Shaping a nanobody against a helix-turn-helix protein

A tyrosine stood out among the strand residues of the target, a helix-turn-helix domain-containing protein from Wohlfahrtiimonas, its ring offering both a broad nonpolar face and a polar tip. However believable, the structures and binding effects described here were computed, not measured.

Target sequence: MTKKSLTNKLVYMLDILSHTSLNKLEAPRYGDTCINSTKSELEAKGCKFDHVDEMIPNRFGSESKFRRYYLIFIPEHLQKELDEYRKEKSAQPSKVKAPHSGTK

Starting nanobody: QVQLQESGGGLVQAGGSLRLSCAASGISGEILFRAWYRQTPGKQRERIAIITKKGKTYYVDSVKGRFTISRDDAKNTMYLQMNSLIPEDTAVYYCNLLLLVGGLVGDFWGRGTQVTVSS

Co-folded model of the target and the binder:
């Protein structure tokens, strides 16, 4: 019997967010086309986030404001799901080494 | 320009304590978040502790109650007090700063310090 509360995508993104921060320019690199929705879904399940707004230059000579999210708390029931996901991921390590938060 | 240097790692017996320090130099922006990560060979880095700009702290369950993150803003230094160490804490520990410089956010990492907990 499974008691999963997270979809495969959500637990994958929870794992990413547990060790890096992301804004919406970076999230698509992990297959997440709407980081705001991902953050809201995880919050609804008990995670807590903080954020900072950054001004990022674009190729057209101006700047755009993007919210960067930091996961700061994972409730115990989601931590158990994350731990199980990580055990499965250890057998498939190709996706575990791409922590990129926009630093140079 | 920005450089982070961890210190305080080493070999310690299970049940022992260590205090890691992370000195930051070349800071020209605002420090938004401070964190400690650890990594064992072949695995991804795990963020184990974070202290926010307002001083709130959060820990992963595996270190909660045993590890304490703290900071000294005047010295741009952060610390990790590690008590009741177990062999599973053996890892390279990295400090991490998030800076806001000219409206841009950047992550900066130290080179890592080895902590080895013998059984």
């Amino acid at each position: 019997m499974t008691k999963k509360s997270l979809t495969n995508k959500l637990v994958y993104m929870l794992d990413i967010l547990s060790h890096t921060s992301l804004n919406k320019l970076e999230a698509p690199r992990y297959g997440d086309t709407c980081i705001n929705s991902t953050k809201s879904e995880l919050e609804a399940k008990g995670c807590k986030f903080d954020h900072v707004d950054e001004m990022i230059p674009n190729r057209f000579g101006s700047e755009s404001k993007f919210r960067r999210y930091y996961l700061i708390f994972i409730p115990e029931h989601l931590q158990k799901e994350l731990d199980e996901y990580r055990k499965e991921k250890s057998a498939q390590p190709s996706k575990v080494k791409a922590p990129h938060s926009g630093t140079k | 320009q920005v450089q982070l240097q961890e210190s305080g790692g080493g070999l310690v017996q299970a049940g022992g304590s260590l205090r890691l320090s992370c000195a930051a130099s070349g800071i020209s922006g605002e420090i938004l978040f401070r964190a400690w990560y650890r990594q064992t060979p072949g695995k991804q880095r795990e963020r184990i502790a974070i202290i926010t700009k307002k001083g709130k702290t959060y820990y992963v369950d595996s270190v909660k109650g045993r590890f304490t993150i703290s900071r000294d803003d005047a010295k741009n230094t952060m610390y990790l007090q590690m008590n009741s160490l177990i062999p599973e804490d053996t890892a390279v520990y990295y400090c991490n700063l998030l800076l806001l410089v000219g409206g841009l956010v950047g992550d900066f990492w130290g080179r890592g310090t080895q902590v080895t907990v013998s059984s």

Numbering ran sequentially along each chain, without an antibody scheme. Each mutant was made from the incumbent, the best nanobody up to that point.

The first mutant combined Thr52Asp in CDR2 with Val101Glu in CDR3. Neither old residue had assignable contacts, since the starting nanobody could not be placed reliably. The result was a large predicted gain, and this became the incumbent. Asp52 only grazed target Ile72 and Glu101 found no lasting partner, so their contacts did not explain the improvement.

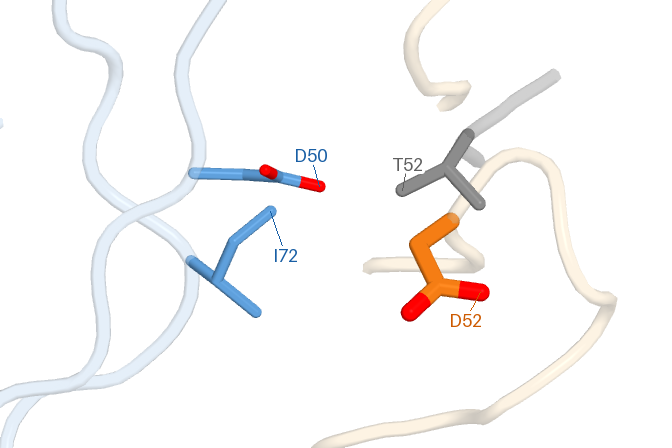
Thr52Asp, with the old side chain in gray, the new one in orange, and target Asp50 and Ile72 in blue. Each close-up shows one of several predicted models, with close polar atoms joined by dashes; a bond that most other predictions lack is treated as absent in the text.

Leu32Ile and Ile50Tyr altered a CDR1 leucine resting against target Val52 and Tyr70 and a CDR2 isoleucine against target Ile72. This mutant was expected to be a much weaker binder and was discarded. It had no dependable docking arrangement. Either altered branching or the bulky ring could have spoiled the nonpolar fit.

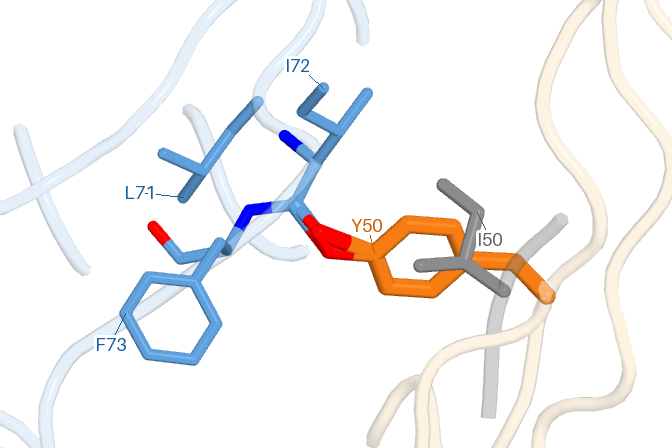
Ile50Tyr beside target Leu71, Ile72 and Phe73.

Val105His replaced a CDR3 valine that lay against target Glu54 and Arg68 and hydrogen-bonded to that glutamate through its backbone. A large predicted loss followed, with no convincing complex. The larger, polar imidazole probably fitted poorly where the loop approached the target's strands.

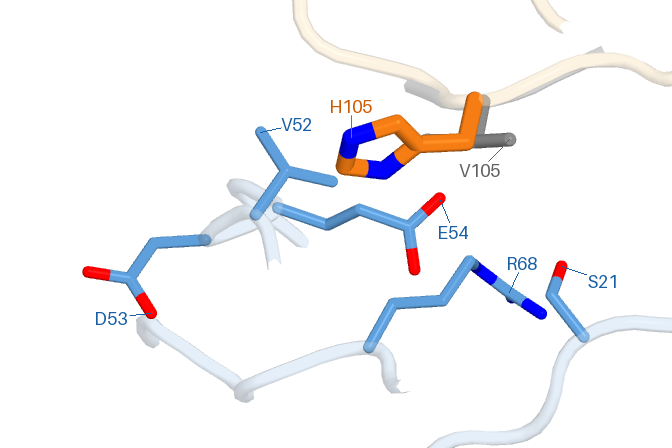
Val105His laid onto the incumbent's pose, near target Val52, Glu54 and Arg68.

Leu32Val and Phe33Leu shortened two CDR1 side chains, both touching target Tyr70 and the first also target Val52. The mutant was expected to bind more weakly. Both replacements kept those partners, and binder Gln44 gained a hydrogen bond to target His19. However, binder Tyr37 lost its bond to the backbone of target Ser18, and binder Tyr58 left target Lys48. The smaller residues may have reseated the nanobody.

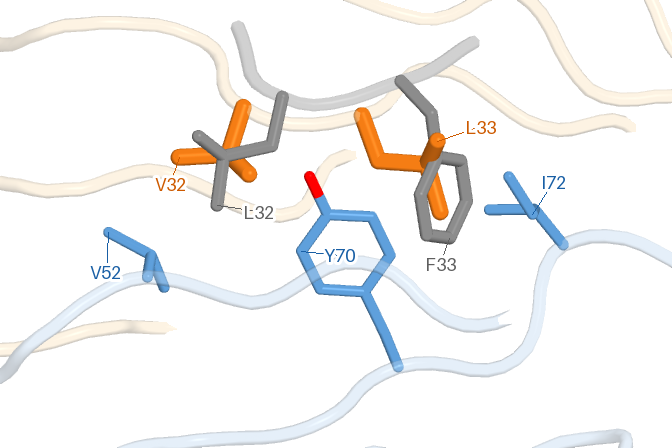
Leu32Val and Phe33Leu with target Val52, Tyr70 and Ile72.

Leu104Arg changed a CDR3 residue that merely brushed target Glu54, Met55 and Ile56. It brought a predicted gain and was carried forward. Arg104 formed a salt bridge with target Glu54 and lay against target Ile56. Arginine likely suited this mixed surface because its hydrocarbon stem could pack while its charged end met the carboxylate.

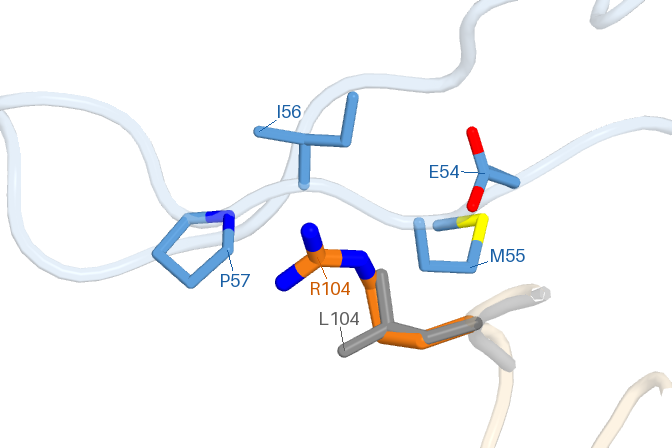
Leu104Arg alongside target Glu54, Met55, Ile56 and Pro57.

Phe33Tyr and Tyr58Ile came together. Phe33 had touched target Tyr70, while Tyr58 in CDR2 had covered target Lys48, Ile72 and Phe73. Predicted binding fell sharply, and no reliable placement emerged. Isoleucine may have been unable to span that patch, although the added hydroxyl at binder position 33 could also have interfered.

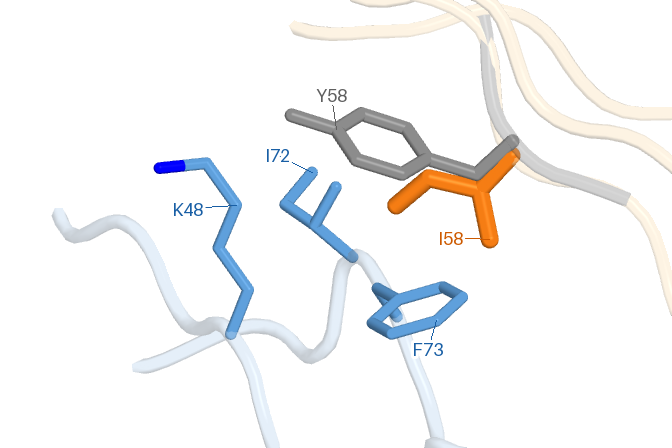
Tyr58Ile superimposed on the incumbent's pose, with target Lys48, Ile72 and Phe73.

Gly29Ser added a side chain at a CDR1 position with no persistent target contact. The predicted loss was large. Serine found no partner either, but binder Leu32 came away from target Tyr70. Glycine permits backbone angles unfavorable to other residues, so it may have helped the loop present that leucine.

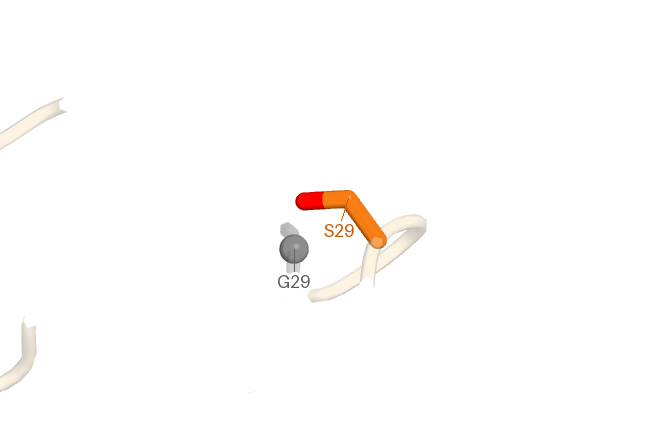
Gly29Ser, with no target residue near enough to draw.

Asp107Ser removed a CDR3 carboxylate that lightly touched target His19. A much weaker binder was expected. Ser107 had no steady contact, the nanobody shifted, and the bridge from binder Arg104 to target Glu54 disappeared. The aspartate perhaps mattered more for positioning the loop than for its own contact.

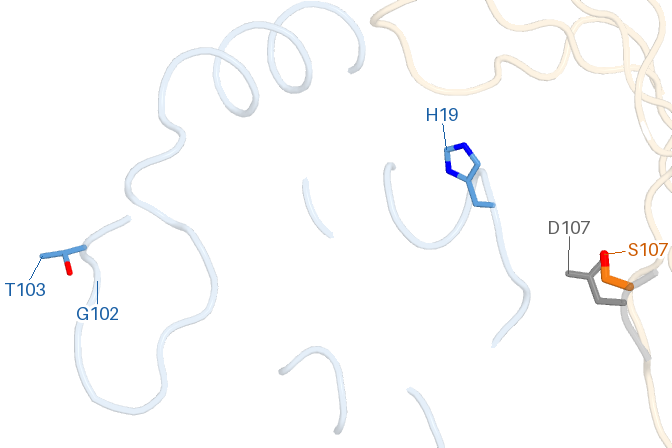
Asp107Ser near target His19, Gly102 and Thr103.

Gly103Arg replaced a CDR3 glycine whose backbone hydrogen-bonded to that of target Met55. The outcome was a large predicted loss. Arginine kept the bond and added packing against the methionine, but binder Arg104 lost both its bridge to target Glu54 and its hold on target Ile56. Binder Lys56 also approached the like-charged target Lys48. The new contact apparently came at the expense of better ones.

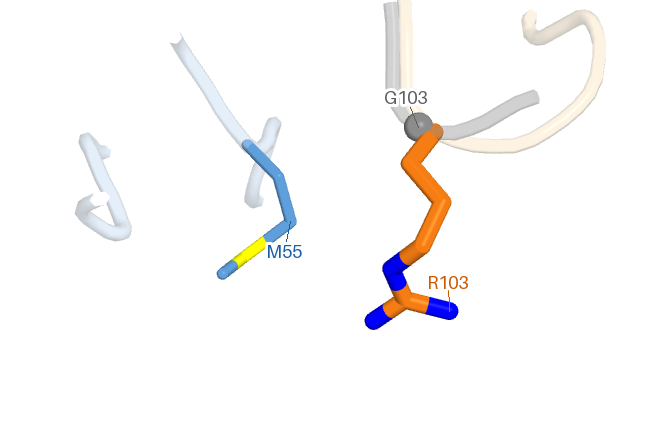
Gly103Arg next to target Met55.

Tyr58Pro and Asp107Glu changed the ring covering target Lys48, Ile72 and Phe73 and the aspartate skimming target His19. This pair was expected to weaken binding greatly. Glu107 hydrogen-bonded to target Thr20, while Pro58 scarcely reached target Ile72 and Phe73. Lost aromatic packing was a plausible cause, though the two changes were not separated.

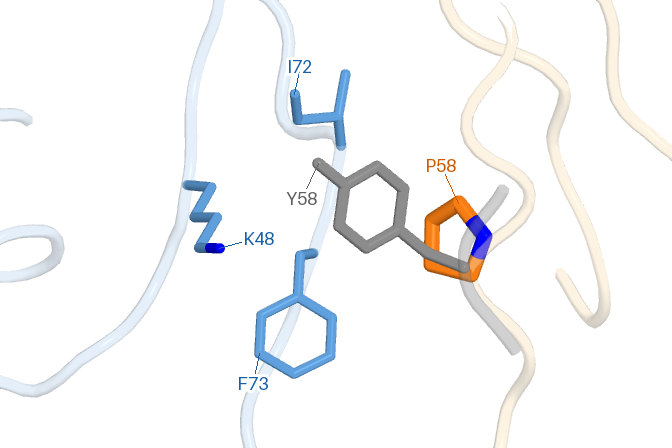
Tyr58Pro facing target Lys48, Ile72 and Phe73.

Leu100Ile and Arg104Gly both fell in CDR3, where the leucine had met target Val52 and the arginine target Glu54 and Ile56. The mutant suffered a large predicted loss and could not be docked with confidence. Glycine could supply no salt bridge, and the reshaped side chain at position 100 may also have fitted badly.

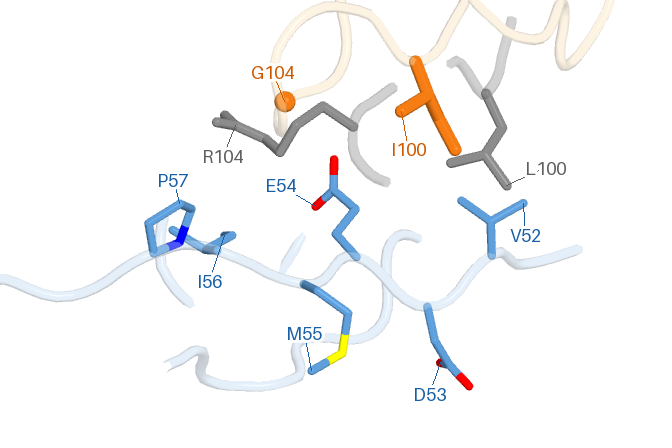
Arg104Gly and Leu100Ile along the target stretch from Val52 to Pro57.

Tyr58His was paired with Leu98Ile. The tyrosine had rested on target Lys48, Ile72 and Phe73, and the CDR3 leucine on target Tyr70. Binding was expected to be far weaker. With no trustworthy complex to inspect, the smaller, more polar ring and the relocated branch both remained possible causes.

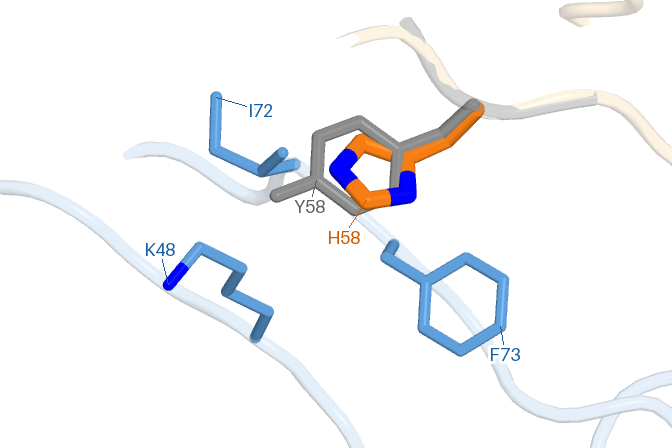
Tyr58His laid onto the incumbent's pose, beside target Lys48, Ile72 and Phe73.

Tyr59Phe removed the hydroxyl from a CDR2 residue in glancing contact with target Phe73. Predicted binding was essentially unchanged, and the incumbent stayed. Phenylalanine made the same marginal contact, suggesting that the hydroxyl contributed little.

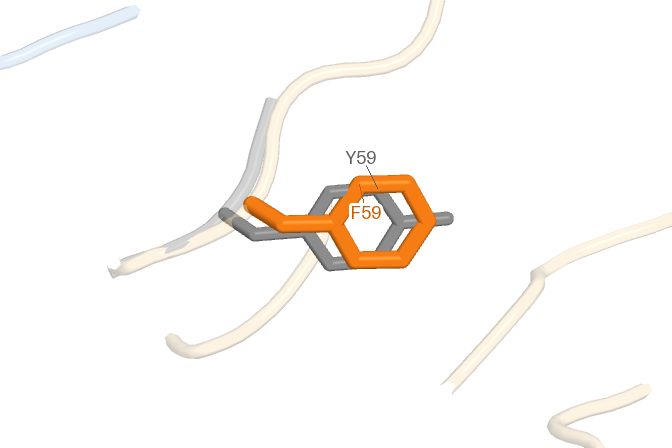
Tyr59Phe, with no target residue within drawing distance.

Val105Trp put an indole in place of the valine that met target Glu54 and Arg68. It gave a large predicted loss and no credible placement. As with histidine, a ring probably crowded the close approach needed for the backbone hydrogen bond.

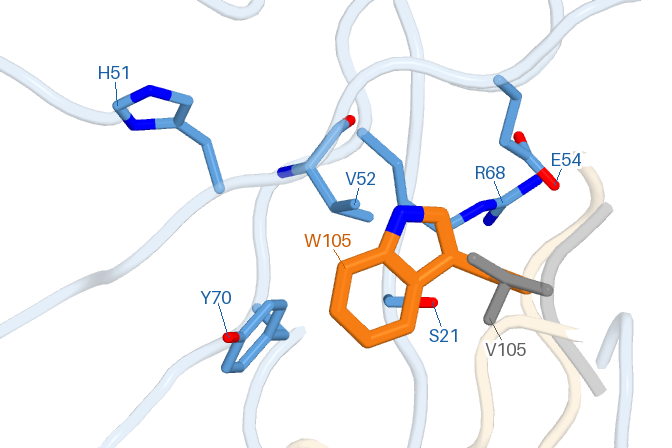
Val105Trp overlaid on the incumbent's pose, among target Val52, Glu54, Arg68 and Tyr70.

Phe33Ile and Leu100Val altered residues lying against target Tyr70 and Val52, respectively. The mutant was expected to be a far weaker binder. Both contacts survived, yet binder Arg104 lost its salt bridge to target Glu54. Smaller side chains branched near the backbone may have reached their partners only by displacing CDR3.

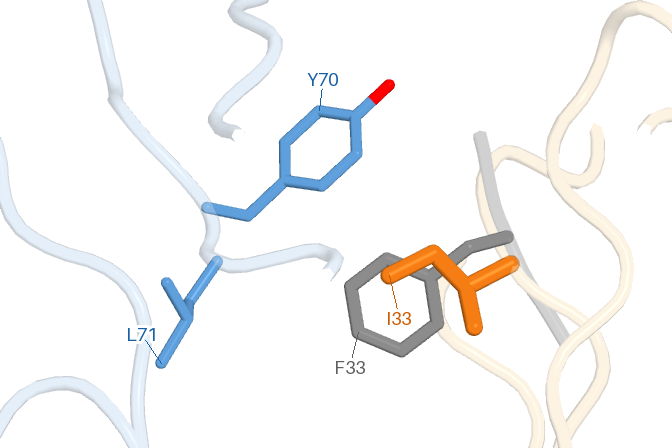
Phe33Ile with target Tyr70 and Leu71.

Lys56Glu in CDR2 and Leu99Val in CDR3 changed two residues without lasting target contacts. The mutant was expected to be a stronger binder and became the incumbent. Neither new residue touched the target steadily, leaving the gain unexplained by contacts. A more favorable charge in the region of target Lys48 or a subtle loop adjustment was conceivable.

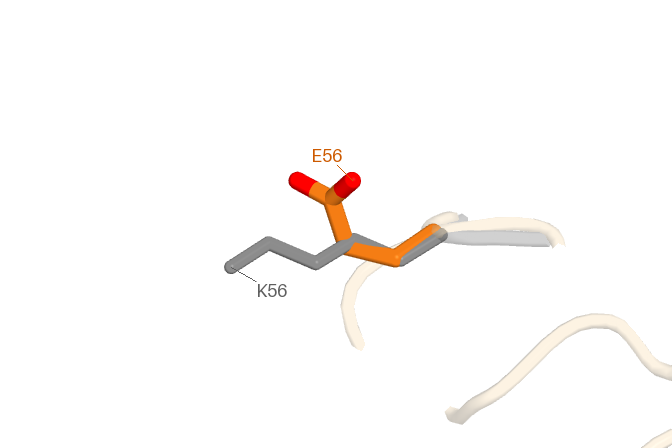
Lys56Glu, with no target residue close enough to appear.

Leu100Val and Val105Asn replaced the leucine on target Val52 and the valine on target Glu54 and Arg68. A large predicted loss resulted, without a dependable pose. Asparagine is close to valine in size, so its polarity may have been unwelcome, but shortening position 100 could equally have been responsible.

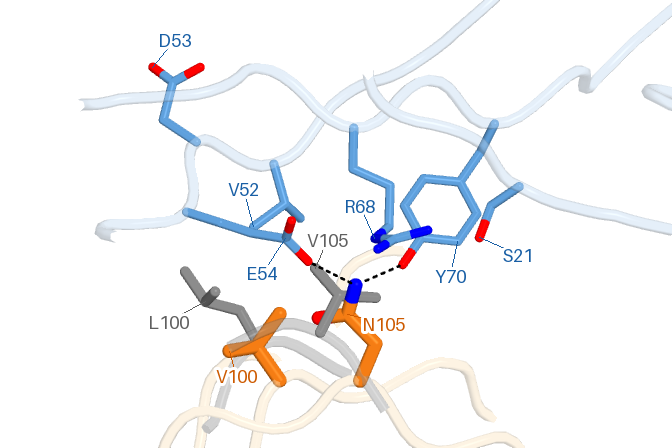
Val105Asn and Leu100Val near target Val52, Glu54, Arg68 and Tyr70.

Ile50Asn and Gly103Tyr changed the isoleucine against target Ile72 and the glycine bonded to target Met55. This mutant was expected to be a weaker binder. Asn50 traded packing for a hydrogen bond to the backbone of target Ile72, a residue that binder Phe33 now touched. Tyr103 kept the backbone bond and leaned on the methionine, but binder Arg104 came near target Arg68. That repulsion or the lost isoleucine packing may have outweighed the additions.

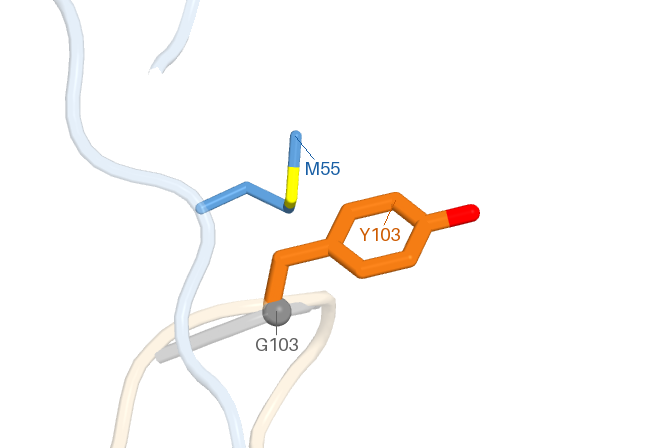
Gly103Tyr beside target Met55.

Leu100Ile, on its own, moved a methyl branch in the residue touching target Val52. The predicted loss was large, and the nanobody no longer had a reliable placement. Because the two side chains share size and nonpolar character, shape was the likely cause, consistent with the losses in both mutants carrying valine here.

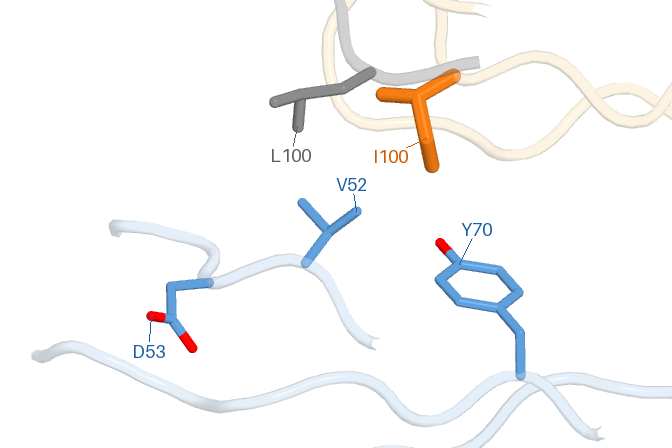
Leu100Ile with target Val52, Asp53 and Tyr70.

The best design overall carried Thr52Asp, Lys56Glu, Leu99Val, Val101Glu and Leu104Arg. It had a confidently modelled interface and was expected to be a much stronger binder than the starting nanobody.

Final sequence: QVQLQESGGGLVQAGGSLRLSCAASGISGEILFRAWYRQTPGKQRERIAIIDKKGETYYVDSVKGRFTISRDDAKNTMYLQMNSLIPEDTAVYYCNLLVLEGGRVGDFWGRGTQVTVSS

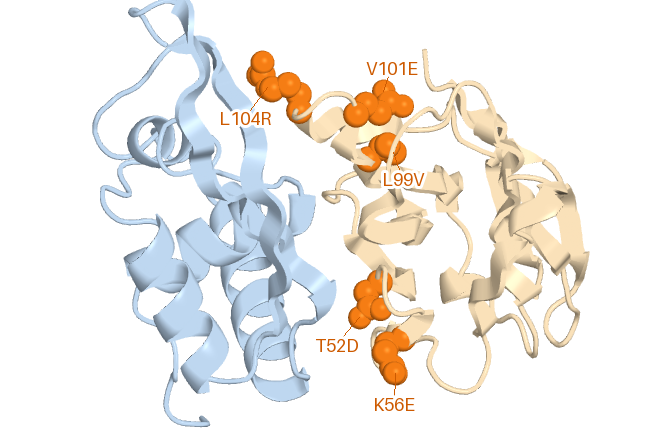
The final complex, with the target in pale blue, the binder in pale orange, and side chains differing from the start as orange spheres.

The predictions favored a binder that covered the nonpolar residues of the target's strands with closely fitting side chains. Binder Leu32, Phe33 and Leu98 met target Tyr70, and binder Leu32 and Leu100 met target Val52. Binder Ile50 and Asp52 lay against target Ile72, while the ring of binder Tyr58 spanned target Lys48, Ile72 and Phe73. The case for leucine at position 100 was clearest, since the others were changed only in pairs. Framework residues Tyr37, Gln44, Arg45 and Arg47 added hydrogen bonds but were never varied.

Along target Glu54 to Ile56, the predictions favored backbone hydrogen bonds from a glycine at binder position 103 and a compact valine at 105, with an arginine between them for the salt bridge. They also favored keeping binder Gly29 and Asp107, despite their scant contacts. They argued against rings at position 105, bulk at 103, branching next to the backbone at 100, and new contacts gained at the cost of the bridge to target Glu54.